A minibinder against the Sorghum bicolor Rpb5 N-terminal domain-containing protein

The starting design is a 71-residue minibinder that lays its first and third helices against a mostly helical surface of its target, the RNA polymerase Rpb5 N-terminal domain-containing protein of Sorghum bicolor. All structures and effects on binding described here are computed, not measured.

Target sequence: MSAGLVTDEATVGRLYRIRRTVMQMLRDRGYLVVEHELATSRRDFLRKFGESFHREDLQINKSKKNDPSDQIYVFFPNDDKVGMKHIKKYVEMMTHENVSRAMVVLQQNLTPFAKSFLIELEPKIHLEVFQEAELLINIKEHVLVPEHQVLTNEEKKTLLERYTLKETQVLWPQKRSGREDHQTQ

Starting design: EEERERERRRILRRAMKLAERILINGGDPPDPAAVRALAEKLRSIKDGLNPRAREIYDEAMEFLEDYLEEQ

Predicted complex (target, then binder):
């Protein structure tokens, strides 16, 4: 259906960045995400999905590194407002595939019924909700900022050479939900 | 009035639980008669719902009615 087709270059670029951020989050949470998926270029993204696509095409399914039966879906609903019709579809797919966890990337919000319903689904099915705007912030490190100082470029380079990526100077806050998985790095 | 408000909240919560059972029933879906009974209770509280609760009511009713039509 052509309704909901993403063709606008700004929106394509935004969704590319969002999907890349999601891949980083999944890796941080212990899911198996290969290096190409983390380092996908805009060109690679367009090659995979085309210059036009539906948000739903961006769906992700990943398994935990150490447990292939422990899986997660990431859904990208086409509609601005997500209600029980979407939730029903996702839960049915998850149940059929024996997946108990998913993330839903919202353009706007959930209906009040859907929002309340997600609470009732716990702990059987865990649907974590993110707005697109939240995922445009590329904050790799939310942990304690040890030095409270602005490092020179040379100091930043030296620190990066000594430490893992988790020690890069990302000082902005991340959204609190799901943060424990982000912070393990 | 507080008692009536508490009863309306209980009925809406029952709708949530029934929706859960419909979606994750493990092969044991709820009895359509029980679903119809809850739909009737929801209709009986409609006029007392504030606007936000009314949005919940509208979607809950649509969900339950769709299930009933599939039966």
């Amino acid at each position: 259906m052509s309704a909901g087709l993403v063709t606008d270059e700004a929106t394509v670029g935004r969704l590319y960045r969002i999907r890349r951020t999601v891949m980083q989050m999944l890796r941080d949470r212990g899911y198996l995400v290969v290096e190409h998926e983390l380092a996908t270029s805009r060109r690679d993204f367009l090659r995979k999905f085309g210059e036009s696509f539906h948000r739903e095409d961006l769906q992700i399914n990943k398994s935990k590194k150490n447990d292939p039966s422990d899986q997660i879906y990431v859904f990208f609903p086409n509609d601005d407002k997500v209600g029980m019709k979407h939730i029903k579809k996702y839960v049915e797919m998850m149940t059929h595939e024996n997946v108990s966890r998913a993330m839903v990337v919202l353009q706007q919000n959930l209906t009040p019924f859907a929002k309340s319903f997600l609470i009732e689904l716990e702990p059987k099915i865990h649907l974590e909700v993110f707005q697109e705007a939240e995922l445009l912030i590329n904050i790799k490190e939310h942990v304690l900022v040890p030095e409270h100082q602005v490092l020179t470029n040379e100091e930043k380079k030296t620190l990066l050479e000594r430490y893992t990526l988790k020690e890069t100077q990302v000082l902005w806050p991340q959204k609190r939900s799901g943060r424990e998985d982000h912070q393990t790095q | 009035e507080e008692e009536r408000e508490r009863e309306r909240r209980r009925i809406l919560r029952r709708a949530m639980k029934l929706a859960e059972r419909i979606l994750i029933n493990g092969g044991d879906p709820p009895d359509p008669a029980a679903v119809r009974a809850l739909a009737e209770k929801l209709r009986s509280i409609k006029d007392g719902l504030n606007p936000r609760a009314r949005e919940i009511y509208d979607e809950a009713m649509e969900f339950l009615e769709d299930y009933l039509e599939e039966q």

The binder's Met16, Ala19, Leu23, Ile56, Ala60 and Phe63 cover a nonpolar patch around target Met84, Val91, Pro112, Phe113 and Phe117. Along the third helix, binder Glu55, Glu62 and Glu70 pair with target Lys81, Lys85 and Lys88. Every swap below is in the binder.

The first mutant, p.Glu62Tyr, is predicted to weaken binding greatly. Tyrosine cannot keep the glutamate's salt bridge to target Lys85, which may be the cause, but the mutant has no reliably modelled position on the target.

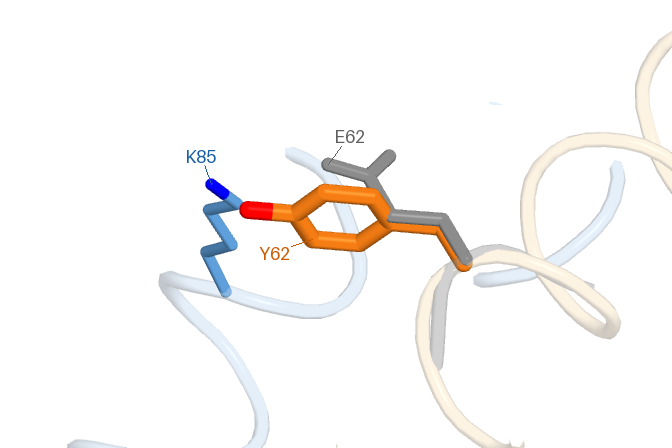
Binder p.Glu62Tyr laid onto the earlier pose near target Lys85, with the old side chain gray, the new one orange and target residues blue. Dashes in these pictures mark polar contacts in a single prediction; the description keeps to bonds found in a majority of the models.

With p.Glu20Leu and p.Ile24Val together, predicted binding is about unchanged. In the first helix, leucine gives up a salt bridge to target Lys124, but removes a negative charge beside target Glu120 and adds contact with Leu121. In the following loop, valine only grazes target Val91 and Leu121, where isoleucine packs closely. Gain and loss may cancel, and neither swap is kept.

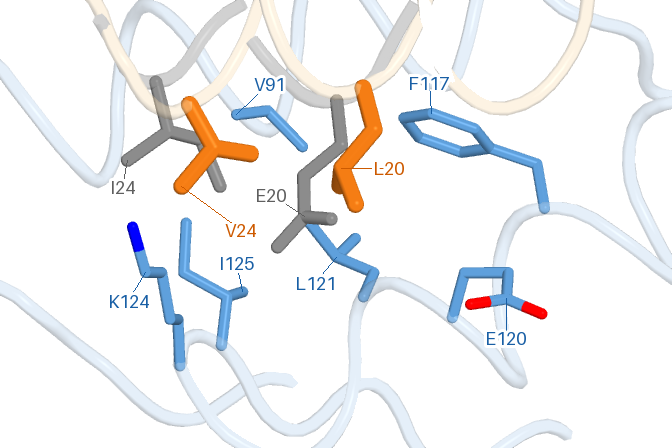
Binder p.Glu20Leu and p.Ile24Val with target Val91, Glu120, Leu121 and Lys124.

The swap p.Ile24Asn is expected to hurt. Asparagine loses the packing against target Val91, Leu121 and Ile125 and merely brushes Lys124. A polar amide seems a poor partner for these hydrocarbon side chains.

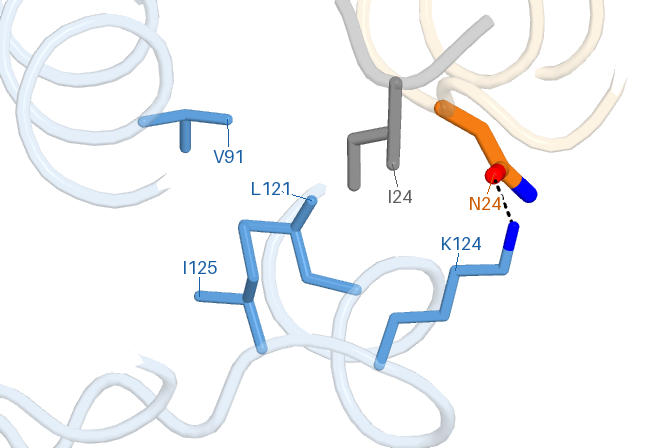
Binder p.Ile24Asn with target Val91, Leu121, Lys124 and Ile125.

Pairing p.Arg13Gln with p.Glu20Leu is computed to be unfavorable. Glutamine, in the first helix, loses the arginine's faint contact with target Glu120. Leucine rests on target Phe117 and Glu120, while binder Ile24 parts from target Ile125. Neither swap can be blamed alone.

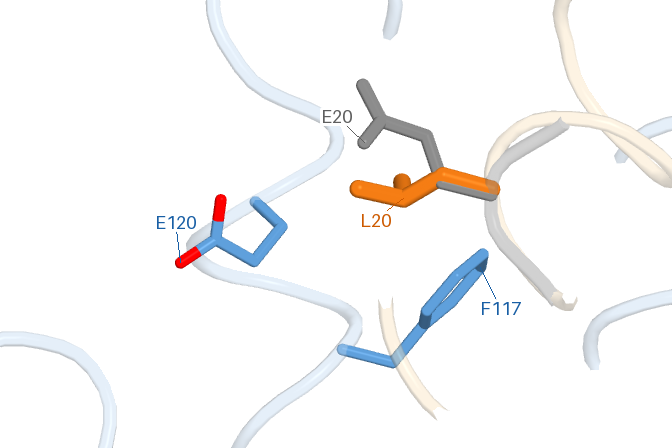
Binder p.Glu20Leu with target Phe117 and Glu120, the old binder laid onto the new pose.

The mutant p.Phe63Tyr leaves predicted binding essentially unchanged. Either ring lies against target Met84, so the added hydroxyl appears to contribute little. The starting design remains the best design so far.

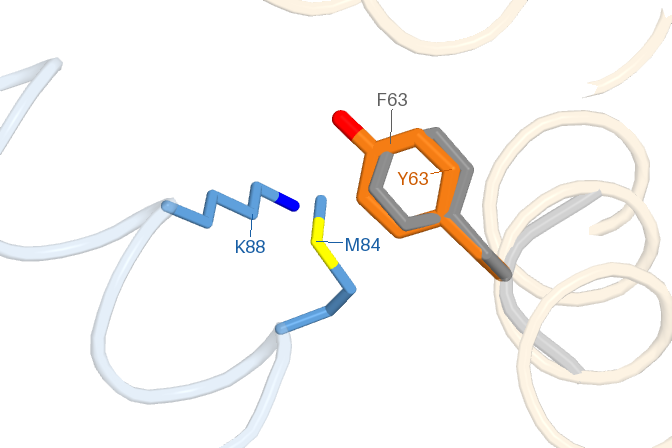
Binder p.Phe63Tyr with target Met84 and Lys88, the old binder laid onto the new pose.

Next, p.Glu20Lys is predicted to strengthen binding. Lysine stays against target Phe117, lies along Glu120 and hydrogen-bonds to that residue's backbone. Replacing a repelling charge with a complementary hydrogen-bond donor probably outweighs losing the salt bridge to target Lys124 and binder Ile24's contact with target Ile125. This mutant becomes the best design so far.

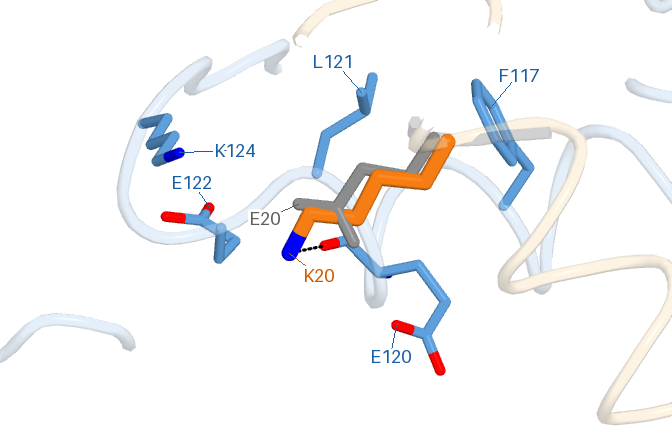
Binder p.Glu20Lys with target Phe117, Glu120 and Lys124.

Predicted binding is sharply reduced by p.Leu23Arg. This first-helix leucine nestles among target Lys88, Val91, Glu92 and Phe117. The mutant cannot be placed with confidence, plausibly because a long, charged side chain suits neither the nonpolar surface nor the nearby lysine.

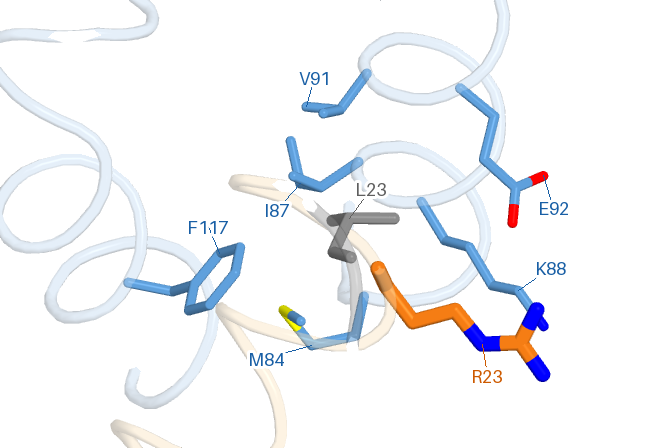
Binder p.Leu23Arg laid onto the earlier pose near target Lys88, Val91, Glu92 and Phe117.

The swap p.Ala19Val is predicted to be harmful. Alanine meets target Phe117, whereas valine meets Phe113 and the binder shifts. Binder Ile24 gains contact with target Phe117, but binder Met16 leaves target Ser116 and Glu120, and binder Lys20 loses its hydrogen bond. There may be too little room for a branched side chain.

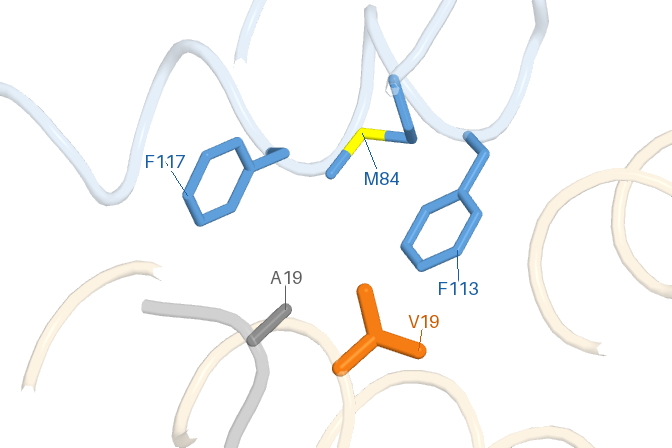
Binder p.Ala19Val with target Met84, Phe113 and Phe117.

Together, p.Lys17Arg and p.Arg52Tyr are expected to help. At position 17, either side chain only skims target Glu120. In the third helix, Arg52 has no lasting contact, but tyrosine reaches target Pro112 and Leu171 as the binder shifts. A ring against these nonpolar residues is a plausible explanation, although neither swap is tested alone. Both join Lys20 in the best design so far.

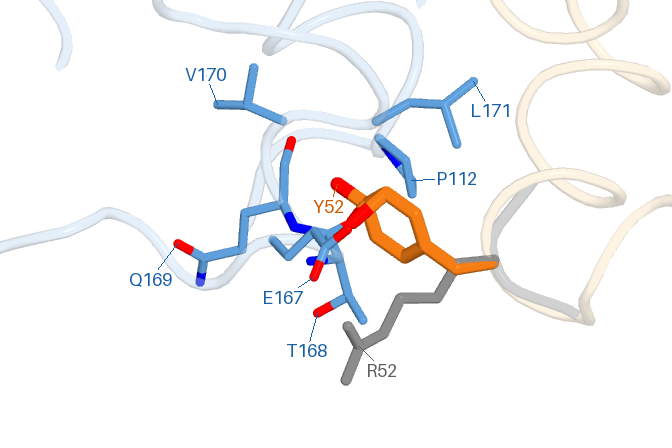
Binder p.Arg52Tyr with target Pro112 and Leu171, the old binder laid onto the new pose.

The combination of p.Ile24Val and p.Tyr52His is computed to be strongly unfavorable. Position 24 exchanges target Leu121 for Lys124, and histidine keeps target Pro112 but exchanges Leu171 for Pro173. Both smaller side chains may bury less nonpolar surface, though the contacts do not clearly explain so large a loss.

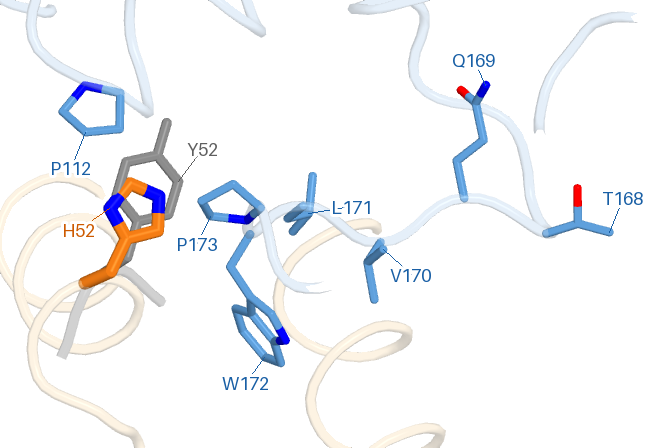
Binder p.Tyr52His with target Pro112, Leu171 and Pro173.

A mutant carrying p.Leu12Lys and p.Tyr52Asn is predicted to weaken binding severely. Beforehand, binder Leu12 rests on target Trp172, and binder Tyr52 on target Pro112 and Leu171. Afterward, no dependable arrangement emerges. Both swaps offer more polar groups to nonpolar partners, so either could be responsible.

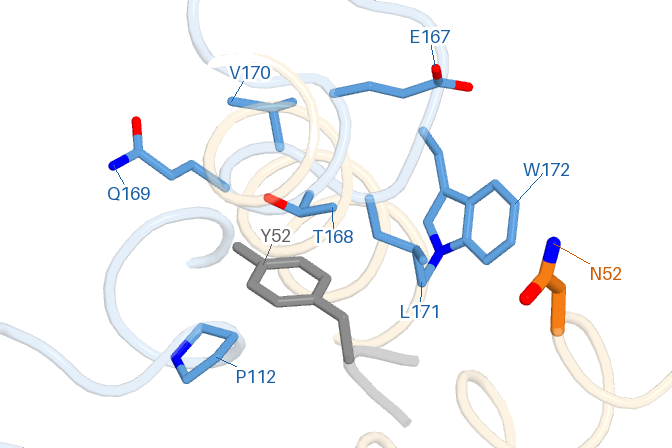
Binder p.Tyr52Asn laid onto the earlier pose near target Pro112, Leu171 and Trp172.

With p.Arg13Glu and p.Ile24Trp, predicted binding is greatly reduced. In the best design so far, binder Arg13 forms a salt bridge with target Glu120, which glutamate loses. Tryptophan extends beyond target Leu121 to Val91, Lys124 and Ile125, but the binder moves and its Leu23 leaves target Glu92. Charge reversal, excess bulk or both may be at fault.

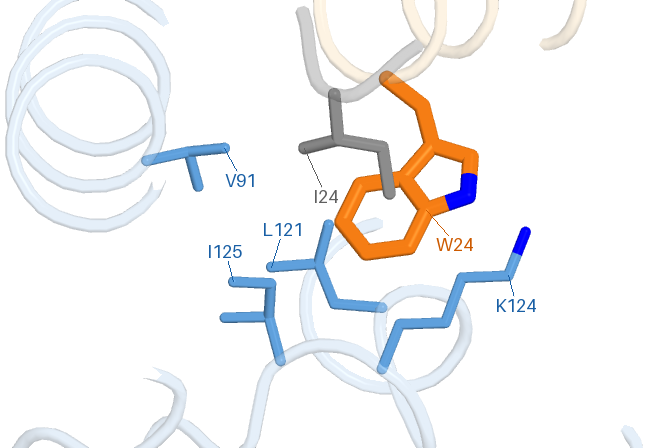
Binder p.Ile24Trp with target Val91, Leu121, Lys124 and Ile125.

The swaps p.Glu5Asp and p.Glu62Asp are together expected to hurt. Each keeps its charge but shortens its reach. Position 5 loses a glancing contact with target Trp172, and position 62 its salt bridge to target Lys85. The tyrosine mutant at 62 also suggests that this bridge matters, though its share here is uncertain.

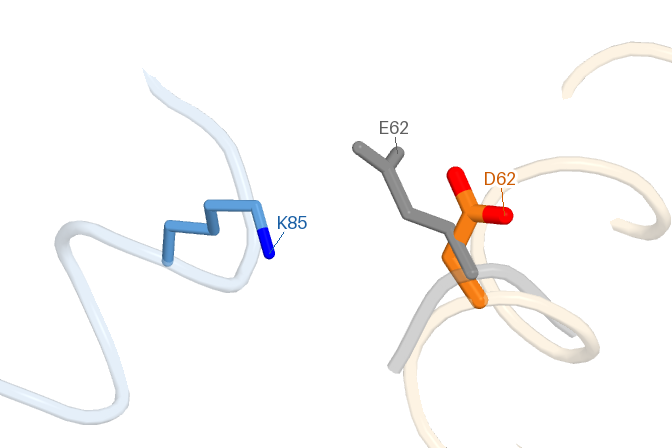
Binder p.Glu62Asp with target Lys85.

The swap p.Met16Leu is predicted to be helpful. In the best design so far, methionine contacts target Phe113 and Ser116. Leucine keeps these and adds Phe117 and Glu120, while the binder resettles and its Tyr52 meets target Glu167. The compact, branched side chain may fit better against the aromatic rings. This swap is carried forward.

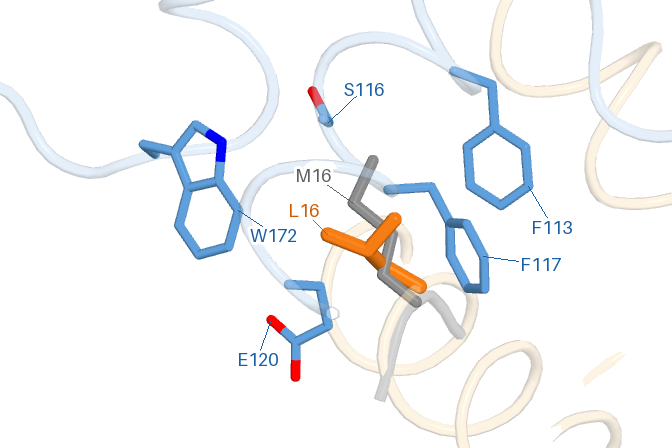
Binder p.Met16Leu with target Phe113, Ser116, Phe117 and Glu120.

After p.Ala60Gly, predicted binding is about the same. Without the methyl group, this third-helix position makes only slight contact with target Phe113, apparently at little cost. Alanine is retained.

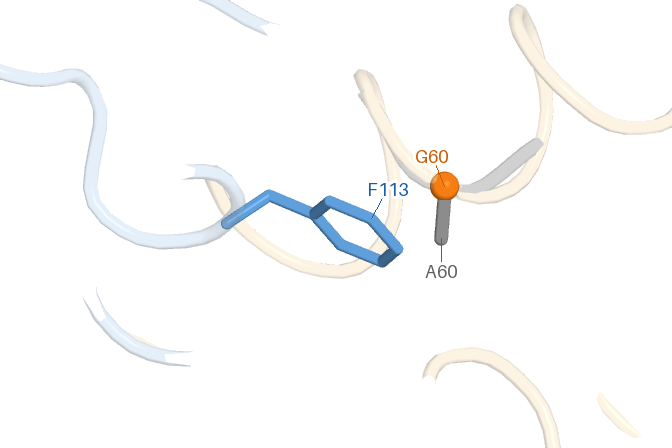
Binder p.Ala60Gly with target Phe113, the old binder laid onto the new pose.

The best design overall carries p.Met16Leu, p.Lys17Arg, p.Glu20Lys and p.Arg52Tyr, and its predicted binding is greatly improved over the start, with a confidently modelled interface.

Final design: EEERERERRRILRRALRLAKRILINGGDPPDPAAVRALAEKLRSIKDGLNPYAREIYDEAMEFLEDYLEEQ

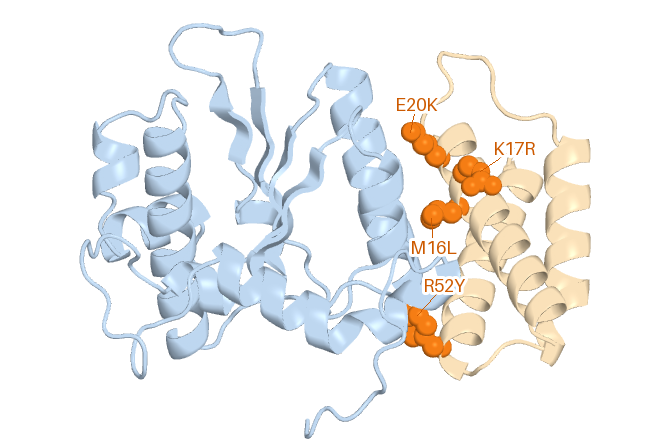
The final complex, with the target pale blue, the binder pale orange and side chains that differ from the start as orange spheres.

The predictions favor a closely fitted nonpolar face over target Val91, Phe113 and Phe117, with leucine at binder positions 16 and 23, a small alanine at 19 and isoleucine at 24. Beside target Glu120, they favor lysine at binder position 20. Tyrosine at 52 appears to suit target Pro112, although its gain is seen only alongside binder Arg17.

Toward target Lys81, Lys85 and Lys88, the favored design presents acidic residues at 55, 62, 66 and 70, of which only Glu62 is tested. Binder Glu59, also untested, hydrogen-bonds to target Thr111 and the Met84 backbone. Glycine at 60 and tyrosine at 63 are tolerated. The predictions argue against valine at 19, arginine at 23, asparagine at 24 and losing the salt bridge at 62. Less certainly, since the swaps come in pairs, they also discourage replacing binder Arg13, placing tryptophan at 24, or using smaller polar residues at 52.